# Substitutions in a nanobody designed against an IS30 family transposase

Target, IS30 family transposase from Candidatus Microthrix sp.: MSAIGHWEGELIIGARNQSAALTLVERSSGLQLAYQLPNDYQADRVIEVLVRWLQDTPAEMCQSLTWDRGTEMAHWEVLANGWGLPVFFCDPHAPWQRPKNENSNRQLRFWFPKGTDLRDYSQADYDHACGVLNAQPRRQYGLQSAGERYAGALACADR

Starting nanobody binder, numbered sequentially along its chain: EVQLVESGGGLVQPGGSLRLSCAASGYTFSTYTEGWYRQAPGKGREFVAAIGYRGLAGYADSVKGRFTISRDNSKNTVYLQMNSLRAEDTAVYYCAAIGSRVSVYVYWGQGTQVTVSS

Folding the sequences together gives this model.
């Protein structure tokens, strides 16, 4: 049993540390999302993408965001104060707090190998890759996918 | 109305090659990711490869470098070229049409058998 709407976020880094993609995992369902970061991955770009994510996400699924520490999240208060989304930062001495996000990012590398420029992939490319990951039947969930679990949880929350 | 029809399966020797095809109908081909999955006896269905409408392809580690997925949008068809086949590649191969992003629904074909044996 897991509460819905709690997300883990981080960056995956491209070739020569010159590009990144923003990844988000919803803890209860395992749903993975990925976003293009145009140009760079400084705090202004990261917060612009996170605001877009909030605009695209049902309110019932916007309960919290957990992020590891990094200068890319310097503008986190926009989310907390402007959008009412609690933001939490991981303890740097507790890497086990992020195991689901790290596992999901490993699977994304099937699509976006290390050594590529992550700015060269479109948002549609990230959406297609995530669609495949989110459609994977999971034996531990009775062959439900993360997408099925996410949609089912959202439908129940409307009641 | 959604139909995915696989073909091209068969018996091959280790090291051999096989090309699978999947003819799609009943949906807008360009709005879905096309994929191949496989299932060996007594095991769960596993991802093999998928390709987006823009041509970006993803491969499972076990097949990368040996298998190539492609699509021909003029024929509403997706292909899996399988080279350097091994006994562990023996499975029923399923074509899939996969939604983007959240991906609540997957459409499945009936499957085609691939057997790699001496």
């Amino acid at each position: 049993m897991s509460a819905i709407g709690h997300w883990e976020g981080e960056l995956i880094i491209g070739a020569r540390n010159q590009s990144a993609a923003l990844t988000l995992v919803e803890r209860s369902s395992g749903l993975q999302l990925a976003y293009q970061l145009p140009n760079d991955y400084q705090a202004d770009r990261v917060i612009e993408v996170l605001v877009r994510w909030l605009q695209d996400t049902p309110a019932e699924m916007c309960q919290s965001l957990t992020w590891d520490r990094g200068t890319e999240m310097a503008h986190w208060e926009v989310l907390a104060n402007g959008w009412g989304l609690p933001v939490f930062f991981c303890d740097p001495h507790a890497p086990w707090q992020r195991p689901k996000n790290e596992n999901s990012n490993r699977q994304l590398r099937f699509w976006f190998p290390k050594g590529t420029d992550l700015r060269d992939y479109s948002q549609a490319d990230y959406d297609h890759a995530c669609g495949v990951l989110n459609a994977q039947p999971r034996r531990q969930y009775g062959l439900q996918s993360a997408g099925e679990r996410y949609a089912g949880a959202l439908a129940c929350a409307d009641r | 109305e959604v139909q995915l029809v696989e073909s091209g399966g068969g018996l091959v020797q280790p090291g051999g090659s096989l090309r699978l095809s999947c003819a799609a109908s009943g949906y807008t081909f360009s709005t879905y990711t096309e994929g191949w999955y496989r299932q060996a006896p007594g095991k769960g269905r596993e991802f093999v490869a998928a390709i987006g409408y823009r041509g970006l392809a993803g491969y499972a580690d076990s097949v990368k470098g040996r298998f190539t997925i492609s699509r021909d949008n003029s024929k509403n068809t997706v292909y899996l070229q399988m080279n350097s086949l091994r006994a562990e590649d023996t499975a029923v191969y399923y074509c899939a049409a996969i939604g983007s992003r959240v991906s609540v629904y997957v459409y499945w074909g009936q499957g085609t058998q691939v057997t790699v044996s001496s």

All structures and binding outcomes were computed predictions, not measurements.

## Design 1: L56Y+V106I

In the starting binder, the first template, L56 in CDR2 lay against target W111, F112, Y121 and D125, while V106 in CDR3 grazed target A135. With L56Y+V106I in place, the binder was predicted to fall far short of the template. No reliable pose emerged. Tyrosine may have been too large for the aromatic patch that held leucine, although the two substitutions were not tested separately.

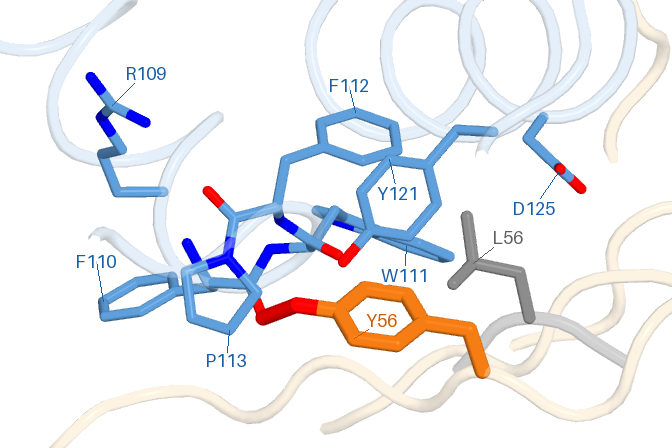
L56Y near target W111, F112, Y121 and D125, with the old side chain gray, the new one orange and target residues blue. In every panel, a dashed line is a polar contact in that particular model; the text counts only contacts that most of the models share.

## Design 2: R54E

R54 in CDR2 formed a hydrogen bond with target S122 and a salt bridge with target D125. R54E was expected to improve binding, and this design became the template. Glutamate kept the hydrogen bond but put a negative charge near D125, and binder A50 lost contact with target V132. These contacts did not explain the gain, though the salt bridge appeared dispensable.

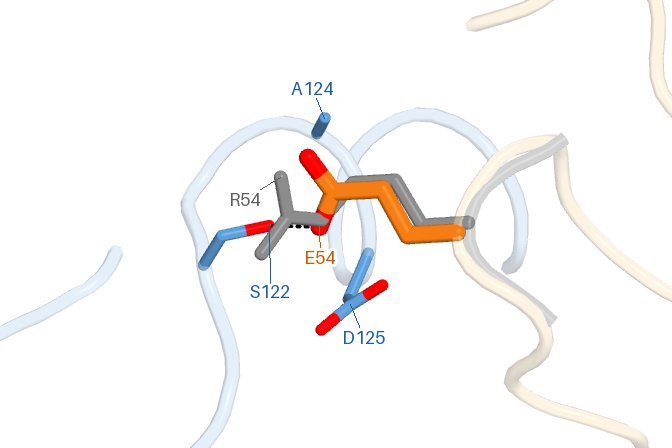
R54E beside target S122, A124 and D125.

## Design 3: A50M

The methyl group of A50 in CDR2 rested on target W111. A50M, within the binding region, strongly disfavored predicted binding. The complex could not be modelled with confidence, perhaps because the space beside the tryptophan ring was too small for methionine.

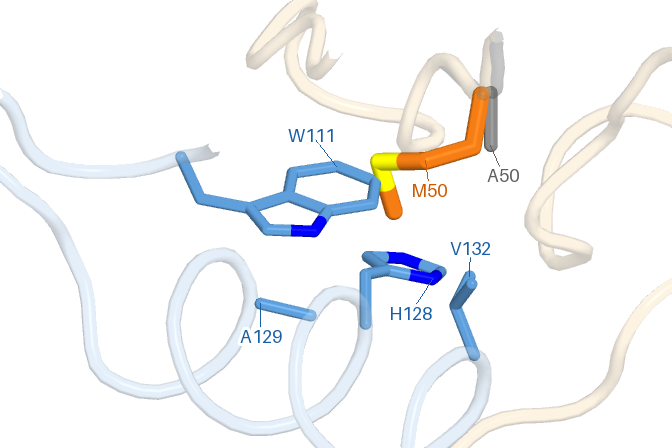
A50M laid onto the template's pose, among target W111, H128, A129 and V132.

## Design 4: A50K

A50K replaced the same alanine next to target W111 with a long, positively charged side chain. For this substitution, computed binding suffered badly. No dependable pose was found. Lysine probably shared methionine's size problem, with the added cost of burying a charge.

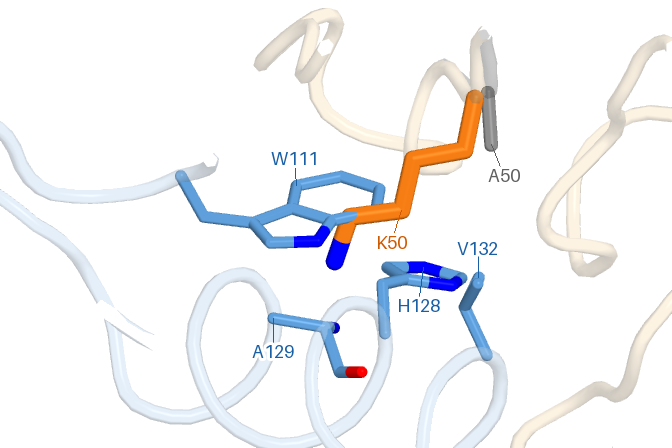
A50K superimposed on the template's pose, with target W111, H128, A129 and V132.

## Design 5: R101M+S103N

In CDR3, R101 contacted target L33 and D127, hydrogen-bonded to Y35, and made backbone hydrogen bonds to D127 and N134. Binder S103 bonded to the backbone of target G131 and lay against G131, N134 and A135. With R101M+S103N in place, the modelled binder underperformed the template. M101 held no lasting contact, and N103 only brushed target A151. Losing the hydrogen-bond network was the likely cause, with each substitution's share unresolved.

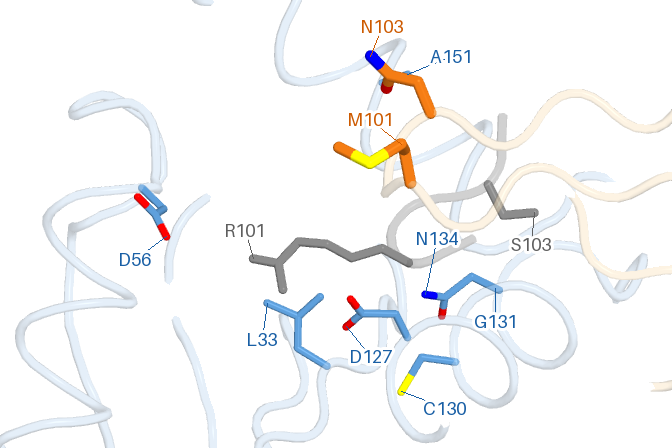
R101M+S103N with target L33, D127, G131, N134 and A151.

## Design 6: T33H

T33 in CDR1 hydrogen-bonded to target H128 and touched V132. T33H was expected to weaken binding greatly. The binder could not be placed reliably. Threonine offers a hydroxyl and a methyl close to the backbone, and a larger imidazole ring probably could not reproduce that fit.

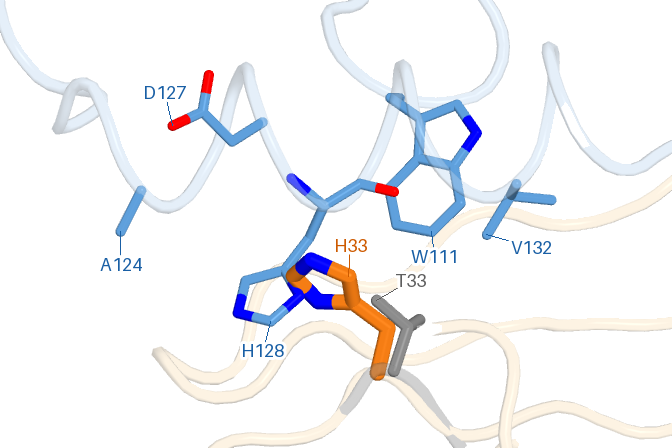
T33H laid onto the template's pose, near target W111, H128 and V132.

## Design 7: G52Y

G52 in CDR2 made only a glancing contact with target H128. In the prediction, G52Y strongly disfavored binding to the target. There was no trustworthy pose from which to read contacts. The broad, rigid ring may have been the wrong shape for this site, which did not rule out other side chains.

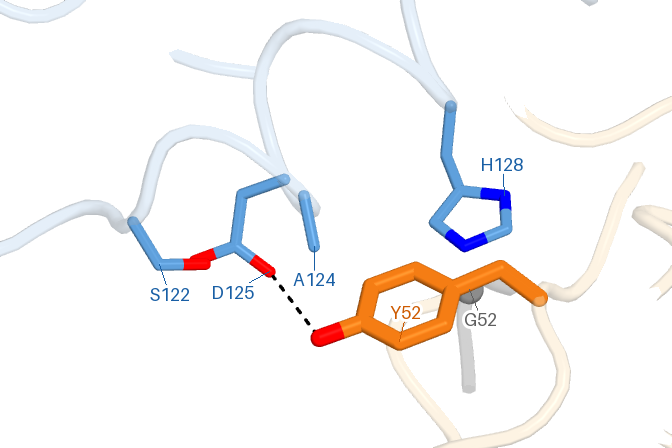
G52Y near target S122, A124, D125 and H128.

## Design 8: Y53P+E54G

In CDR2, Y53 made a backbone hydrogen bond to target H128, and E54 bonded to target S122 while sitting close to D125. With Y53P+E54G, predicted binding improved, and the pair was carried into the template. P53 settled against H128, and G54 had no persistent contact. Removing the charge repulsion may have helped, and proline followed by glycine often suits a tight turn, but neither substitution could be credited alone.

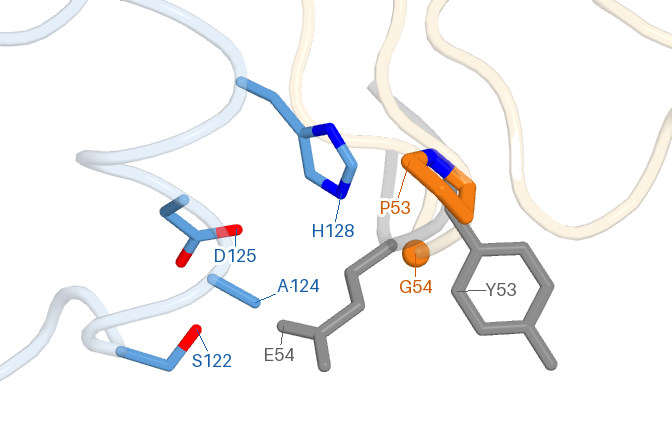
Y53P+E54G beside target S122, A124, D125 and H128.

## Design 9: P53W

The ring of binder P53 lay against target H128. With P53W in place, the binder was predicted to bind less well than the template. Despite its size, tryptophan only skimmed H128. This suggested that a compact fit or proline's restraint on the loop mattered more here than aromatic surface.

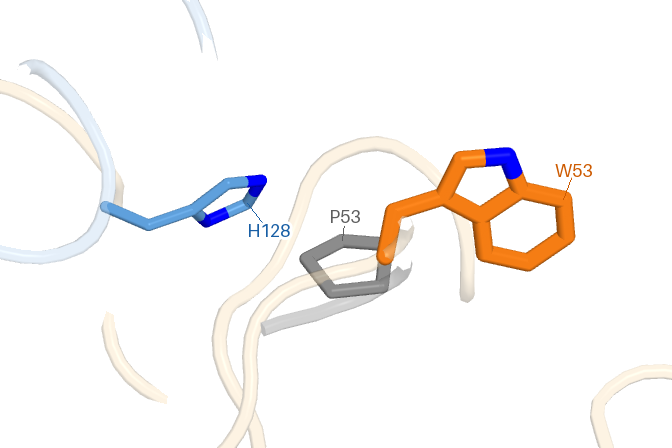
P53W next to target H128.

## Design 10: T33Q+A50V

Binder T33 supplied a hydrogen bond to target H128, and binder A50 touched target W111. T33Q+A50V was expected to weaken binding severely. No credible complex was obtained. Both substitutions enlarged small residues, so crowding was plausible, in line with designs 3, 4 and 6, but either could have been responsible.

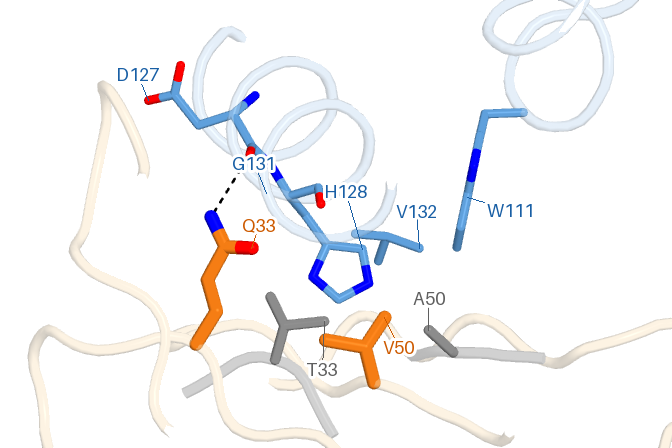
T33Q+A50V among target W111, H128, G131 and V132.

## Design 11: P53D+S103K

Binder P53 contacted target H128, while binder S103 bonded to the backbone of target G131 and touched N134 and A135. Together, P53D+S103K heavily disfavored modelled binding. D53 still met H128, but K103 found no stable partner; binder V104 gained a contact with target G147. The loss of serine's short hydrogen bond, of proline's rigidity, or of both may have accounted for the drop.

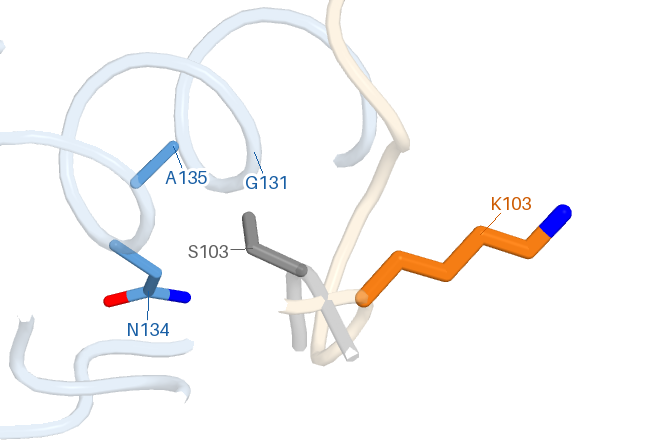
S103K near target G131, N134 and A135.

## Design 12: P53Q+A57W

In CDR2, P53 rested on target H128, and A57 just reached target F110 and W111. With P53Q+A57W, computed binding suffered greatly. The binder's position was too uncertain to assign contacts. Tryptophan may have lacked room beside the target's aromatic rings, or glutamine may have loosened the loop.

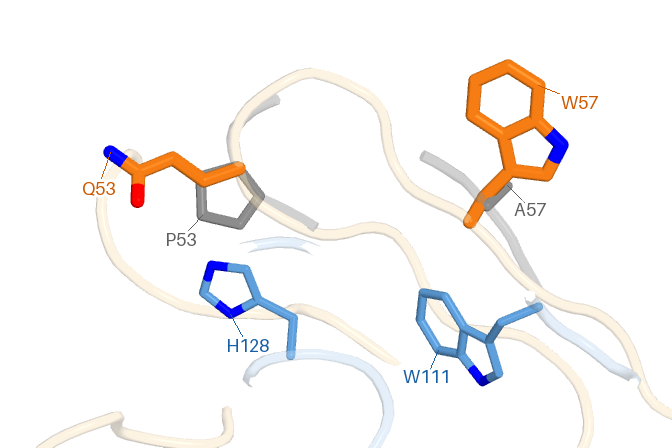
P53Q+A57W laid onto the template's pose, with target W111 and H128.

## Design 13: R101D

Binder R101 lay along target L33 and D127, with a salt bridge to D127, a hydrogen bond to Y35 and a backbone hydrogen bond to N134. Carrying R101D, the binder appeared in the model to trail the template. D101 made no consistent contact, and binder S103 lost its bond to target G131. Aspartate was probably too short to reach Y35 and was likely repelled by D127. As in design 5, replacing arginine left this position disengaged.

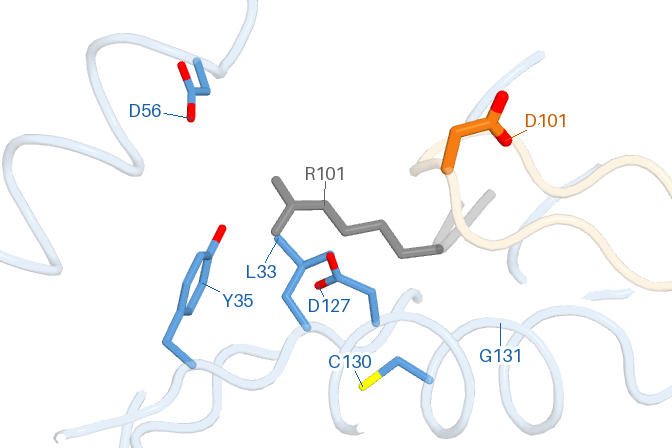
R101D with target L33, Y35, D127 and G131.

## Design 14: I98W

I98 in CDR3 sat against target G131 and V132. I98W was expected to reduce binding sharply. No convincing pose resulted. Glycine lets a partner come close to the target helix here, and the much larger indole may have prevented that approach.

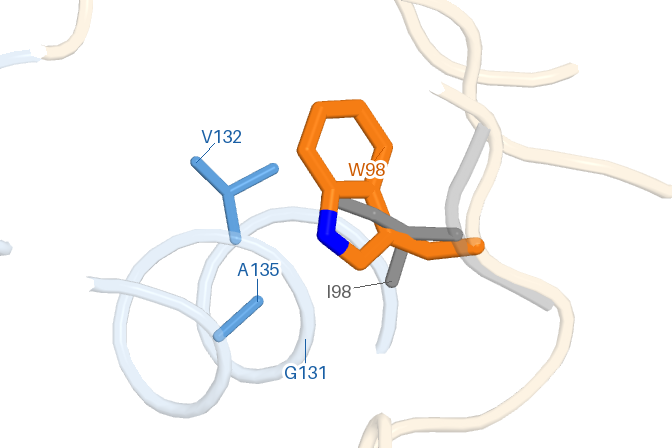
I98W near target G131, V132 and A135.

## Design 15: P53Y+G58N

In CDR2, P53 met target H128, and G58 lightly touched target F110 and W111. Within this loop, P53Y+G58N strongly disfavored predicted binding. N58 contacted W111 and hydrogen-bonded to H128, but Y53 only grazed target A124, and the pose shifted. Binder R101 gave up its contact with target L33 and its bonds to Y35 and N134, gaining a salt bridge to target D56 and a contact with Q123. Binder V104 reached target Y150. The new contacts apparently did not compensate for displacing R101.

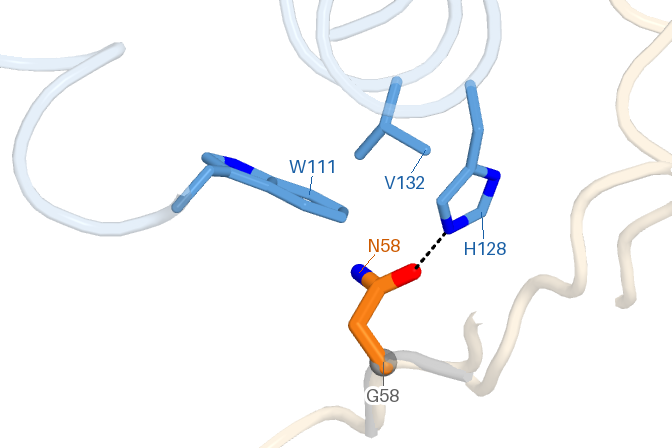
G58N with target W111, H128 and V132, the old binder laid onto the new pose.

## Design 16: A50S+I98L

Binder A50 touched target W111, and binder I98 touched target G131 and V132. With A50S+I98L, modelled binding suffered. L98 kept both neighbors, while S50 lay against target H128 and hydrogen-bonded to it. The pose moved, bringing binder P53, R101 and V104 against target A124, Q123 and L31, respectively. Binder T33 lost its bond to target H128, L56 its contact with W111, and R101 its bond to Y35. Serine may have competed with T33 for H128, though an effect of leucine could not be excluded.

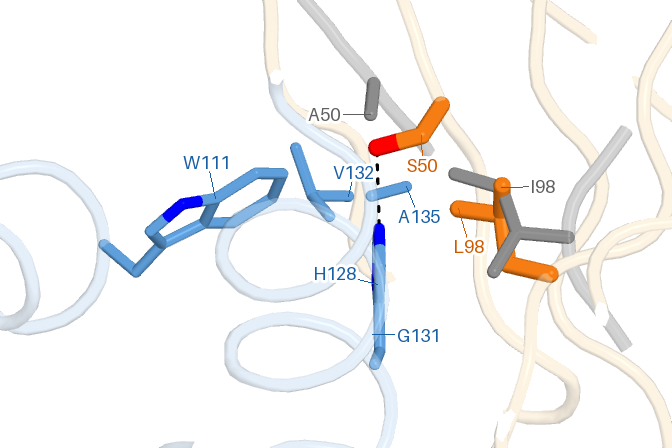
A50S+I98L among target W111, H128, G131 and V132.

## Design 17: T33L+G52R

Binder T33 hydrogen-bonded to target H128, which binder G52 scarcely reached. With T33L+G52R in place, the binder was predicted to fall well below the template. No pose could be trusted. Leucine lacked threonine's hydroxyl, and arginine may have been too long or too polar for position 52; their effects could not be separated.

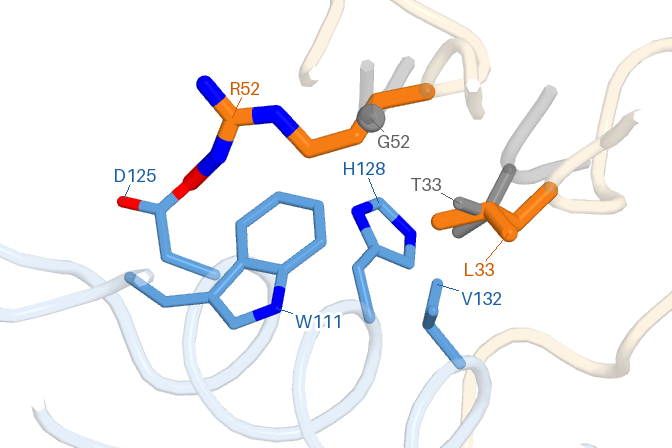
T33L+G52R near target W111, D125, H128 and V132.

## Design 18: G52L+V102M

Binder G52 had only its faint contact with target H128, and V102 in CDR3 touched target L31. G52L+V102M was expected to improve binding, and both substitutions were kept. L52 nestled among target W111, D125, H128 and A129, M102 spanned target L31, L33 and Y150, and binder framework residue F47 gained a contact with W111. Both new side chains probably filled unused space, though their contributions were not isolated. Leucine's smaller, nonpolar shape may have fitted where tyrosine and arginine did not.

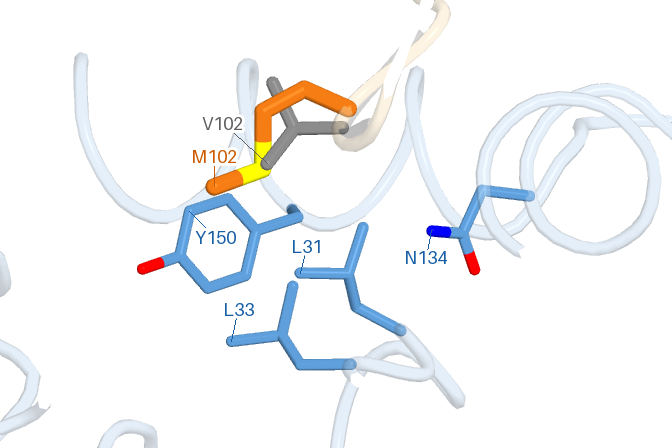
V102M with target L31, L33, N134 and Y150.

## Final design and what the predictions favored

Design 18 was the best overall and was predicted to bind far better than the starting nanobody. It carried G52L+Y53P+R54G+V102M, with position 54 having passed through glutamate.

Final sequence: EVQLVESGGGLVQPGGSLRLSCAASGYTFSTYTEGWYRQAPGKGREFVAAILPGGLAGYADSVKGRFTISRDNSKNTVYLQMNSLRAEDTAVYYCAAIGSRMSVYVYWGQGTQVTVSS

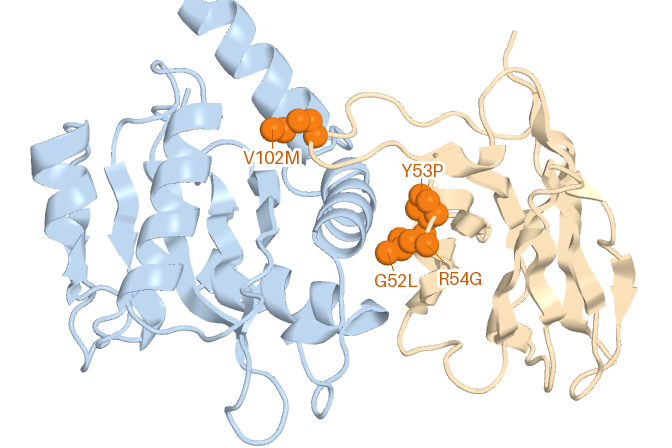
The whole final complex, with the target pale blue, the binder pale orange and side chains that differ from the start as orange spheres.

The predictions favored a binder that covered the target helix around H128 and V132 and placed aliphatic side chains on the hydrophobic patches flanking it. On one side, binder L52 and L56 joined the aromatic F47 around target W111. On the other, binder M102 covered target L31, L33 and Y150. Between them, binder I98 lay on V132 and P53 on H128, with glycine following the proline.

The favored polar anchors were threonine at binder position 33, bonded to target H128, and arginine at 101, engaging target Y35, D127 and N134. Small residues were preferred elsewhere: alanine at binder position 50 and, on the evidence of paired substitutions only, serine at 103.

The predictions argued against enlarging binder positions 33 or 50, placing bulky aromatics at 52, 53 or 98, and replacing R101. A salt bridge to target D125 was not needed, and new contacts brought no net benefit when the pose shifted and broke the existing anchors.